The target is the uDENN domain of human DENN domain-containing protein 10. The binding site brings together strands, nearby loops and a helical surface, mixing hydrophobic side chains with charged ones.

Target sequence: MAAAEVADTQLMLGVGLIEKDTNGEVLWVWCYPSTTATLRNLLLRKCCLTDENKLLHPFVFGQYRRTWFYITTIEVPDSSILKKVTHFSIVLTAKDFNPEKYAAFTRILCRMYLKHGSPVKMMESYIAVLTKGICQSEEN

The binder is a nanobody, which starts as: EVQLVESGGGVVQPGGSLRLSCAASGFTISNNAMYWYRQAAGIERELIASITRSGKANYVDSVKGRFTISRDNSENTMYLQMNSLRAEDTGLYYCAALVFYIDSERDSLDFYWGQGTLVTVSS

Modelled complex:
Amino acid sequence: MAAAEVADTQLMLGVGLIEKDTNGEVLWVWCYPSTTATLRNLLLRKCCLTDENKLLHPFVFGQYRRTWFYITTIEVPDSSILKKVTHFSIVLTAKDFNPEKYAAFTRILCRMYLKHGSPVKMMESYIAVLTKGICQSEEN
Amino acid sequence: EVQLVESGGGVVQPGGSLRLSCAASGFTISNNAMYWYRQAAGIERELIASITRSGKANYVDSVKGRFTISRDNSENTMYLQMNSLRAEDTGLYYCAALVFYIDSERDSLDFYWGQGTLVTVSS
């Protein structure tokens, strides 16, 4: 517990992007680092994008084995640069239970993706937090 | 400033109806997904209904067929029509929105809640 507090950013395990396109196709677009098909399939089910008869949850979280997952899902607004995507989910995995922290952080990543339309820029923001212990996108 | 204000709660007998309102200011409801949550005593808030920007509504199974979301864009107000109310529907009802801003003064994506309106279903 004390070691986890000292290395707070080392609690995050990974981040990924799931998209629903204008044809209704739902796909993992990208994840860092790569992970198992079992976990990817679980997270596809938990993001609630594959069944149009279910509620579209803006934020869900849960635990699989020793890994906590946090999923923020966005319906893409008309003002966004993203034109071929109707919805996307940002998935974050972590060692710890902290839904308020990770809801806020995944919203920052969503904002970066809505603004830039670039998974690369979103990943750069994630990595910057991992290496510097600060969120560079909170003021940008 | 984004604000959401719920109204229309009250005491009603089982089988009765209520219509809740969610008046929004500081953003346009037709540009955002909107949500209804409820919270019974001793339980965490649960999402019960959602409506997309295009107007597609979805509901949790326990209210499907009984509750209907609608909105009036000219009044910037969302509604929840609740019919065939049951004792288990008792609780605080919240509207919510996830609002995206990008302009010269704001660059944000934040989740906003109202104060809630109390619905009591008792015989």

Every structure and outcome here comes from computation, and none has been measured. Residues are numbered sequentially along each chain, not by an antibody scheme, and substitutions are always in the binder.

At the start, the binder's CDR2 loop lies against the target's Glu52 to Leu55 and Glu75 to Asp78. CDR3 covers the target's Ile74 and its helix from Arg107 to Lys115, while CDR1 and the framework meet the target's Leu55, His57 and Pro58.

Problem: What follows from Arg53→Tyr in CDR2, with Asp110→Trp and Phe111→Ile in CDR3?

Solution: The modelled interaction gets far weaker, and the variant cannot be placed reliably on the target. Arg53 had formed a salt bridge with the target's Asp78 and hydrogen bonds with its Glu75 and Val76. Phe111 had rested on the target's Pro58, while Asp110 only grazed its Arg107. Tyrosine cannot keep the salt bridge, a plausible cost, though any of the three changes may contribute.

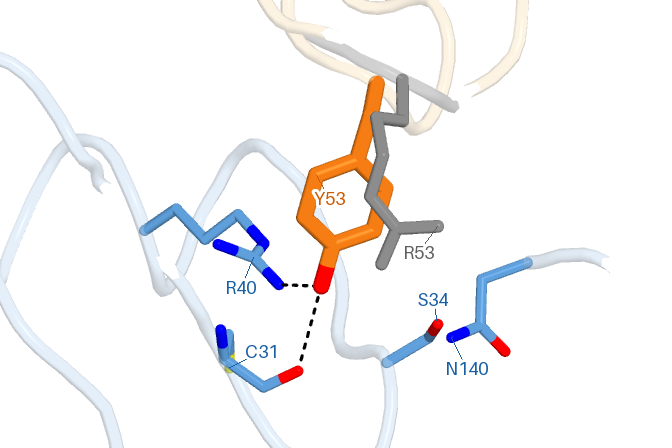
Arg53→Tyr with the old binder overlaid on the new pose, showing the old side chain in gray, the new in orange, and target Cys31, Ser34, Arg40 and Asn140 in blue. These views use one predicted model apiece and draw its polar contacts as dashes; the text goes by what most predictions agree on, which may be fewer bonds.

Problem: How does the starting design respond to Phe100→Leu, Ile102→Pro and Asp110→Thr, all in CDR3?

Solution: Predicted binding is much weaker, with no dependable pose. Phe100 had lain against the target's Pro77 and Leu114, and Ile102 against its Lys115. Leucine offers less surface than a ring and proline restricts the backbone, so lost packing or a distorted loop could be responsible.

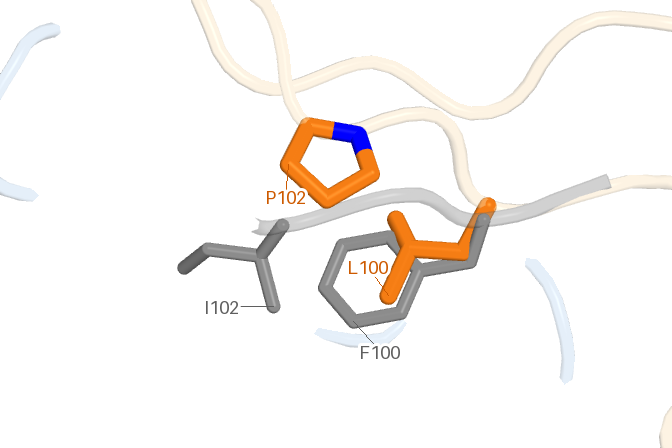
Phe100→Leu and Ile102→Pro, with the old binder overlaid on the new pose.

Problem: What does Lys56→Arg in CDR2 do by itself?

Solution: It weakens the modelled interaction. Arginine keeps lysine's contact with the target's Glu52 and adds a salt bridge to it, but also brings positive charge near the target's Lys20. Elsewhere, the binder's Asp107 loses its salt bridge to the target's Arg111. These costs seem to outweigh the new pairing.

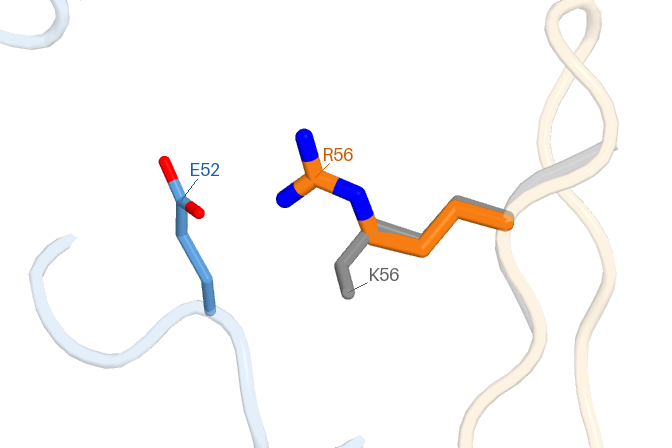
Lys56→Arg beside target Glu52.

Problem: Suppose CDR3 takes Leu98→Glu, Ile102→Pro and Ser108→Leu. What happens?

Solution: The computed interaction falls far below that of the start, and the binder's position becomes uncertain. Leu98 had covered the target's Ile74, a hydrophobic spot likely to suit a carboxylate poorly. Proline again replaces the residue touching the target's Lys115, and Ser108 had merely brushed its Arg111. The three effects cannot be separated.

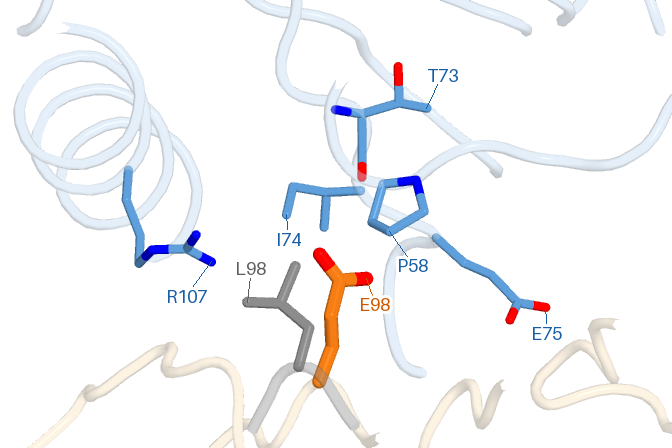
Leu98→Glu among target Pro58, Thr73, Ile74, Glu75 and Arg107.

Problem: What about Asn31→Ser in CDR1, with Phe100→Tyr and Tyr101→Leu in CDR3?

Solution: The modelled interaction gets stronger, and this becomes the best design so far, with all three substitutions carried forward. Tyr100 preserves the aromatic packing against the target's Pro77 and Leu114. Ser31 just reaches that proline, where asparagine had no stable contact, and position 101 has no lasting partner before or after. Ile102 even leaves the target's Lys115, so the contacts do not readily explain the gain.

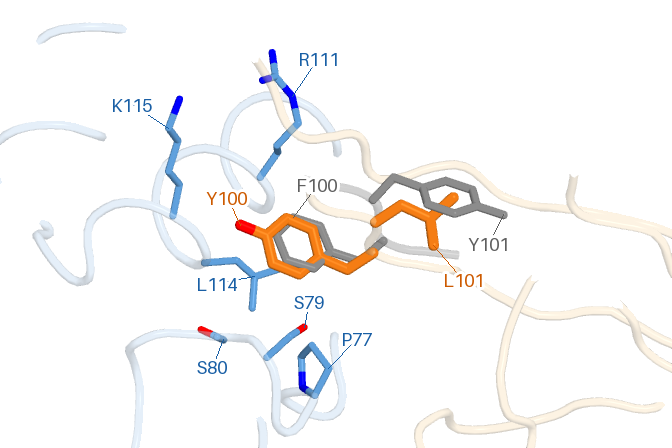
Phe100→Tyr and Tyr101→Leu near target Pro77, Ser80, Leu114 and Lys115.

Problem: On this new background, what comes of Tyr35→Met in CDR1, Asn58→Ile in CDR2 and Ile102→Tyr in CDR3?

Solution: A far weaker interaction is predicted. Met35 still meets the target's Pro58, position 102 trades the target's Ser79 for its Lys115, and the binder's Lys56 gains a salt bridge and hydrogen bond to the target's Glu52. But Asn58 had hydrogen-bonded to the target backbone at Glu52 and Lys54, whereas isoleucine only leans on that loop's Lys54 and Leu55. Losing those bonds is a likely cause, though it is not tested alone.

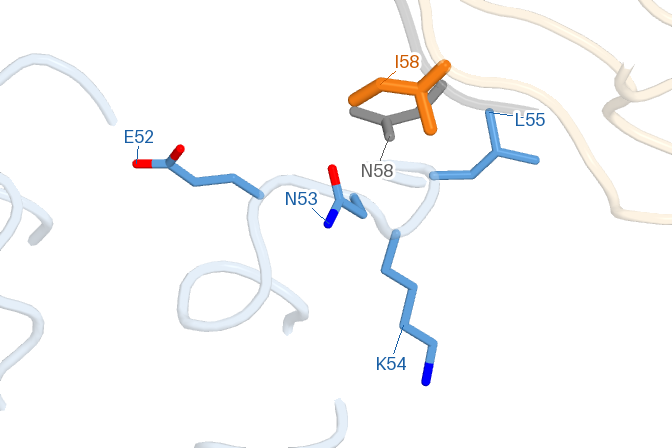
Asn58→Ile beside target Glu52, Asn53, Lys54 and Leu55.

Problem: Where do Arg53→Leu in CDR2 and Asp107→Trp and Leu109→Gly in CDR3 lead?

Solution: Modelled binding weakens sharply, leaving no trustworthy pose. The variant removes the charges that paired with the target's Asp78 and Arg111. Leu109 had also nestled among the target's Ile74, Arg107, Cys110, Arg111 and Leu114, a space glycine has no side chain to fill. Any of these losses could matter.

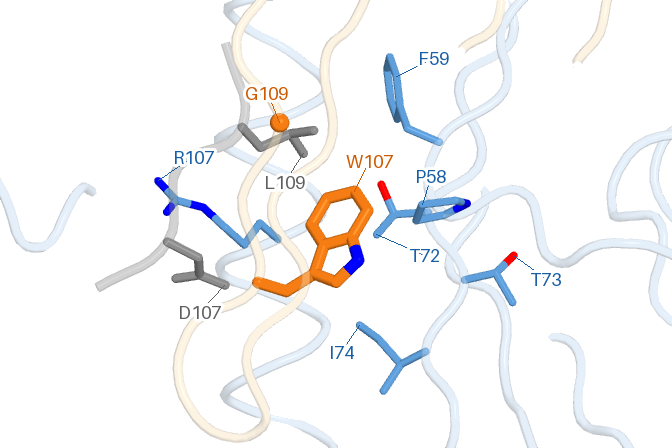
Asp107→Trp and Leu109→Gly, overlaid on the new pose with target Pro58, Phe59, Ile74 and Arg107.

Problem: What is the effect of Ile102→Lys alone, in CDR3?

Solution: The predicted interaction strengthens, and Lys102 joins the best design so far. Like isoleucine, it touches the target's Ser79. The binder's Tyr100 gains contact with the target's Ser80, while its Asp107 loses packing against the target's Arg111 but keeps the salt bridge. A flexible, polar side chain may be more comfortable beside these loop serines.

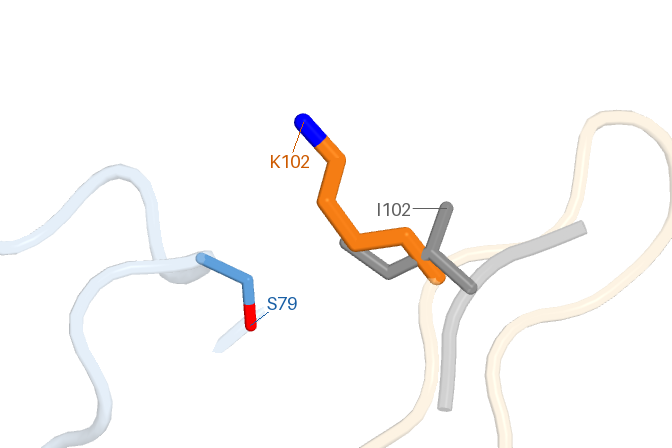
Ile102→Lys beside target Ser79.

Problem: And what of Glu105→Pro, further along CDR3?

Solution: The modelled interaction is essentially unchanged, so proline is not kept. Neither residue makes a lasting contact with the target. The binder's Arg106 gains hydrogen bonds to the target's Ser137 and Glu138, and its Lys56 replaces its Asn58 in bonding to the backbone of target Glu52, with no evident net benefit.

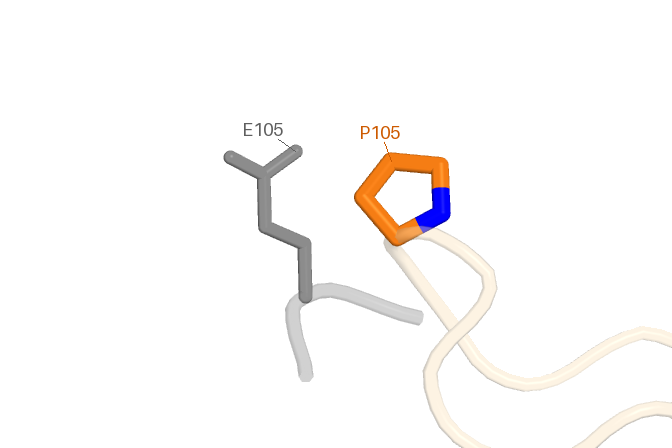
Glu105→Pro, with the old binder overlaid on the new pose.

Problem: How does a variant with Thr28→Ala in CDR1 and Leu98→Ala and Tyr100→Leu in CDR3 fare?

Solution: Its computed interaction is much weaker, and no convincing complex emerges. Thr28 had no steady partner, but Leu98 had touched the target's Ile74 and Arg107, and Tyr100 its Pro77, Ser80 and Leu114. Shrinking both CDR3 side chains probably leaves this surface poorly covered.

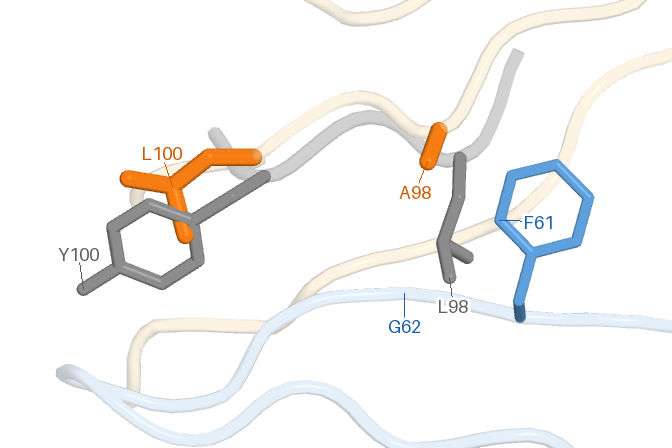
Tyr100→Leu and Leu98→Ala, overlaid on the new pose with target Phe61 and Gly62.

Problem: What results from Lys102→Glu, Arg106→Pro and Phe111→Met, all in CDR3?

Solution: The modelled interaction gets slightly weaker. Glu102 hydrogen-bonds to the target's Ser79, and Pro106 removes a positive charge near its Arg111, both seemingly helpful. However, Met111 only skims the target's Pro58, where the ring had packed, and the binder's Ser50 loses a hydrogen bond to the backbone of target Leu56. With other contacts shifting both ways, gains and losses may nearly cancel.

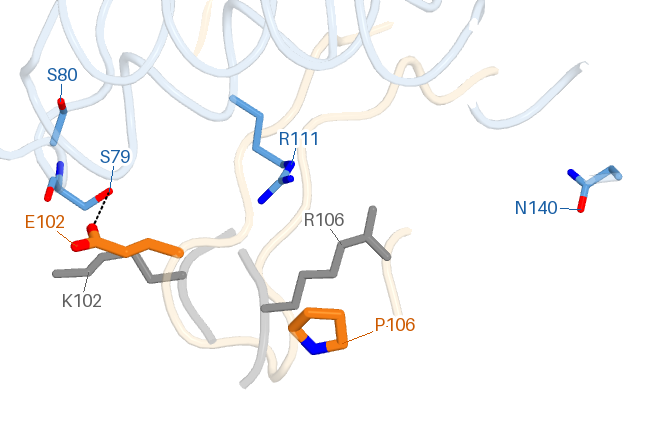
Lys102→Glu and Arg106→Pro near target Ser79, Ser80, Arg111 and Asn140.

Problem: Consider Ile29→Phe in CDR1, Thr52→Arg in CDR2 and Arg106→Gly in CDR3. What do they do?

Solution: Predicted binding grows slightly stronger, and all three enter the best design so far. Thr52 had scarcely reached the target's Leu56 and Glu75, whereas the longer arginine lies against both and against the target's Glu52, acidic surroundings that should suit it. Gly106 removes the like charge near the target's Arg111, and the binder's Asp107 packs against that arginine again. Position 29 has no stable target contact either way. The small gain cannot be assigned to one substitution.

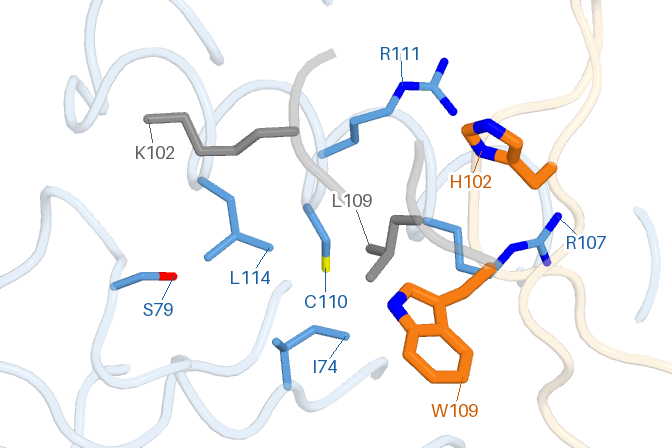
Thr52→Arg among target Lys20, Glu52, Leu56, Glu75 and His87.

Problem: What happens with Ser31→Arg in CDR1 and Lys102→Gln and Asp107→Lys in CDR3?

Solution: The modelled interaction becomes far weaker, and the pose is unresolved. Asp107 had sat against the target's Arg111 and Lys115, forming a salt bridge with the former, so lysine would probably be repelled. Arginine may also crowd the place Ser31 held by the target's Pro77 and Asp78. Lys102 had been only lightly in touch with the target's Ser79.

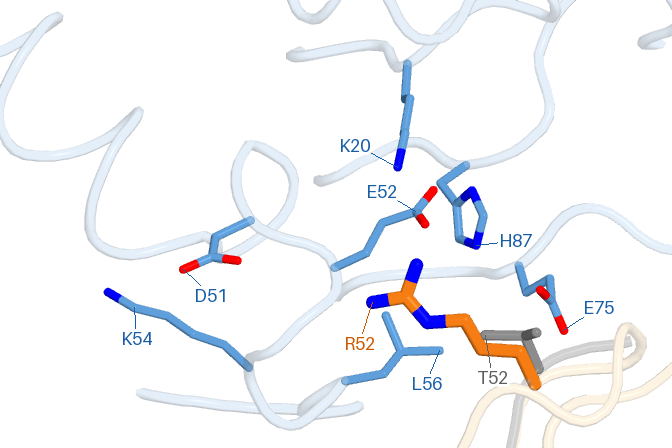
Thr52→Arg, from the preceding variant, with target Glu52, Leu56 and Glu75.



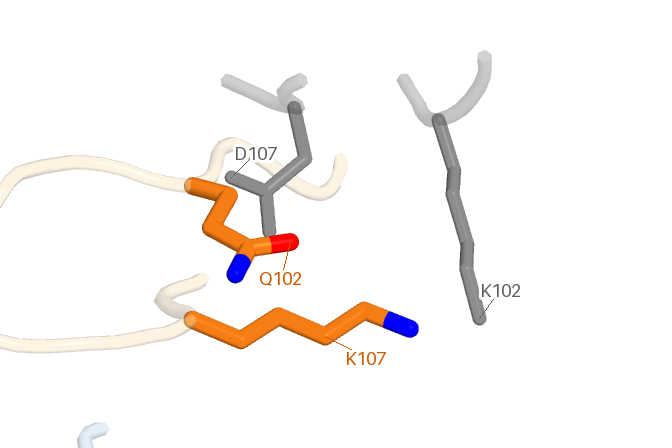
Asp107→Lys and Lys102→Gln, with the old binder overlaid on the new pose.

Problem: Stepping back to the design as it stands before Phe29, Arg52 and Gly106 are added, what comes of Tyr35→Trp in CDR1 with Lys102→His and Leu109→Trp in CDR3?

Solution: Predicted binding is far weaker, without a reliable pose. Leu109 had fitted between the target's Ile74 and its helix, Tyr35 against its Pro58, and Lys102 against its Ser79. Tryptophan may be too bulky at either of the first two sites.

The best design overall carries Ile29→Phe, Asn31→Ser, Thr52→Arg, Phe100→Tyr, Tyr101→Leu, Ile102→Lys and Arg106→Gly, and its modelled interaction is far stronger than that of the start.

Final sequence: EVQLVESGGGVVQPGGSLRLSCAASGFTFSSNAMYWYRQAAGIERELIASIRRSGKANYVDSVKGRFTISRDNSENTMYLQMNSLRAEDTGLYYCAALVYLKDSEGDSLDFYWGQGTLVTVSS

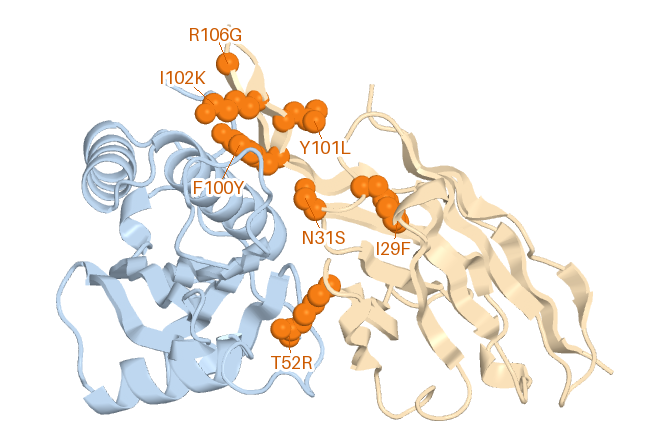
The final complex, with the target pale blue, the binder pale orange and the side chains that differ from the start as orange spheres.

The predictions favor a binder that covers the target's hydrophobic patches with fitting side chains: Leu98 and Leu109 over target Ile74 and the adjoining helix, an aromatic residue at 100 against target Pro77 and Leu114, and Tyr35 and Phe111 on target Pro58. Around these, they favor Arg53 facing target Asp78, Asp107 facing target Arg111, and Asn58 bonding to the target's loop backbone. Lysine at 102 is the only substitution predicted to help on its own, and arginine at 52 is a plausible addition.

They disfavor arginine at 56 and, on the less certain evidence of combined substitutions, removing the salt bridges, replacing Asn58 with a hydrophobic residue, putting proline at 102, or shrinking, enlarging or charging the central leucines.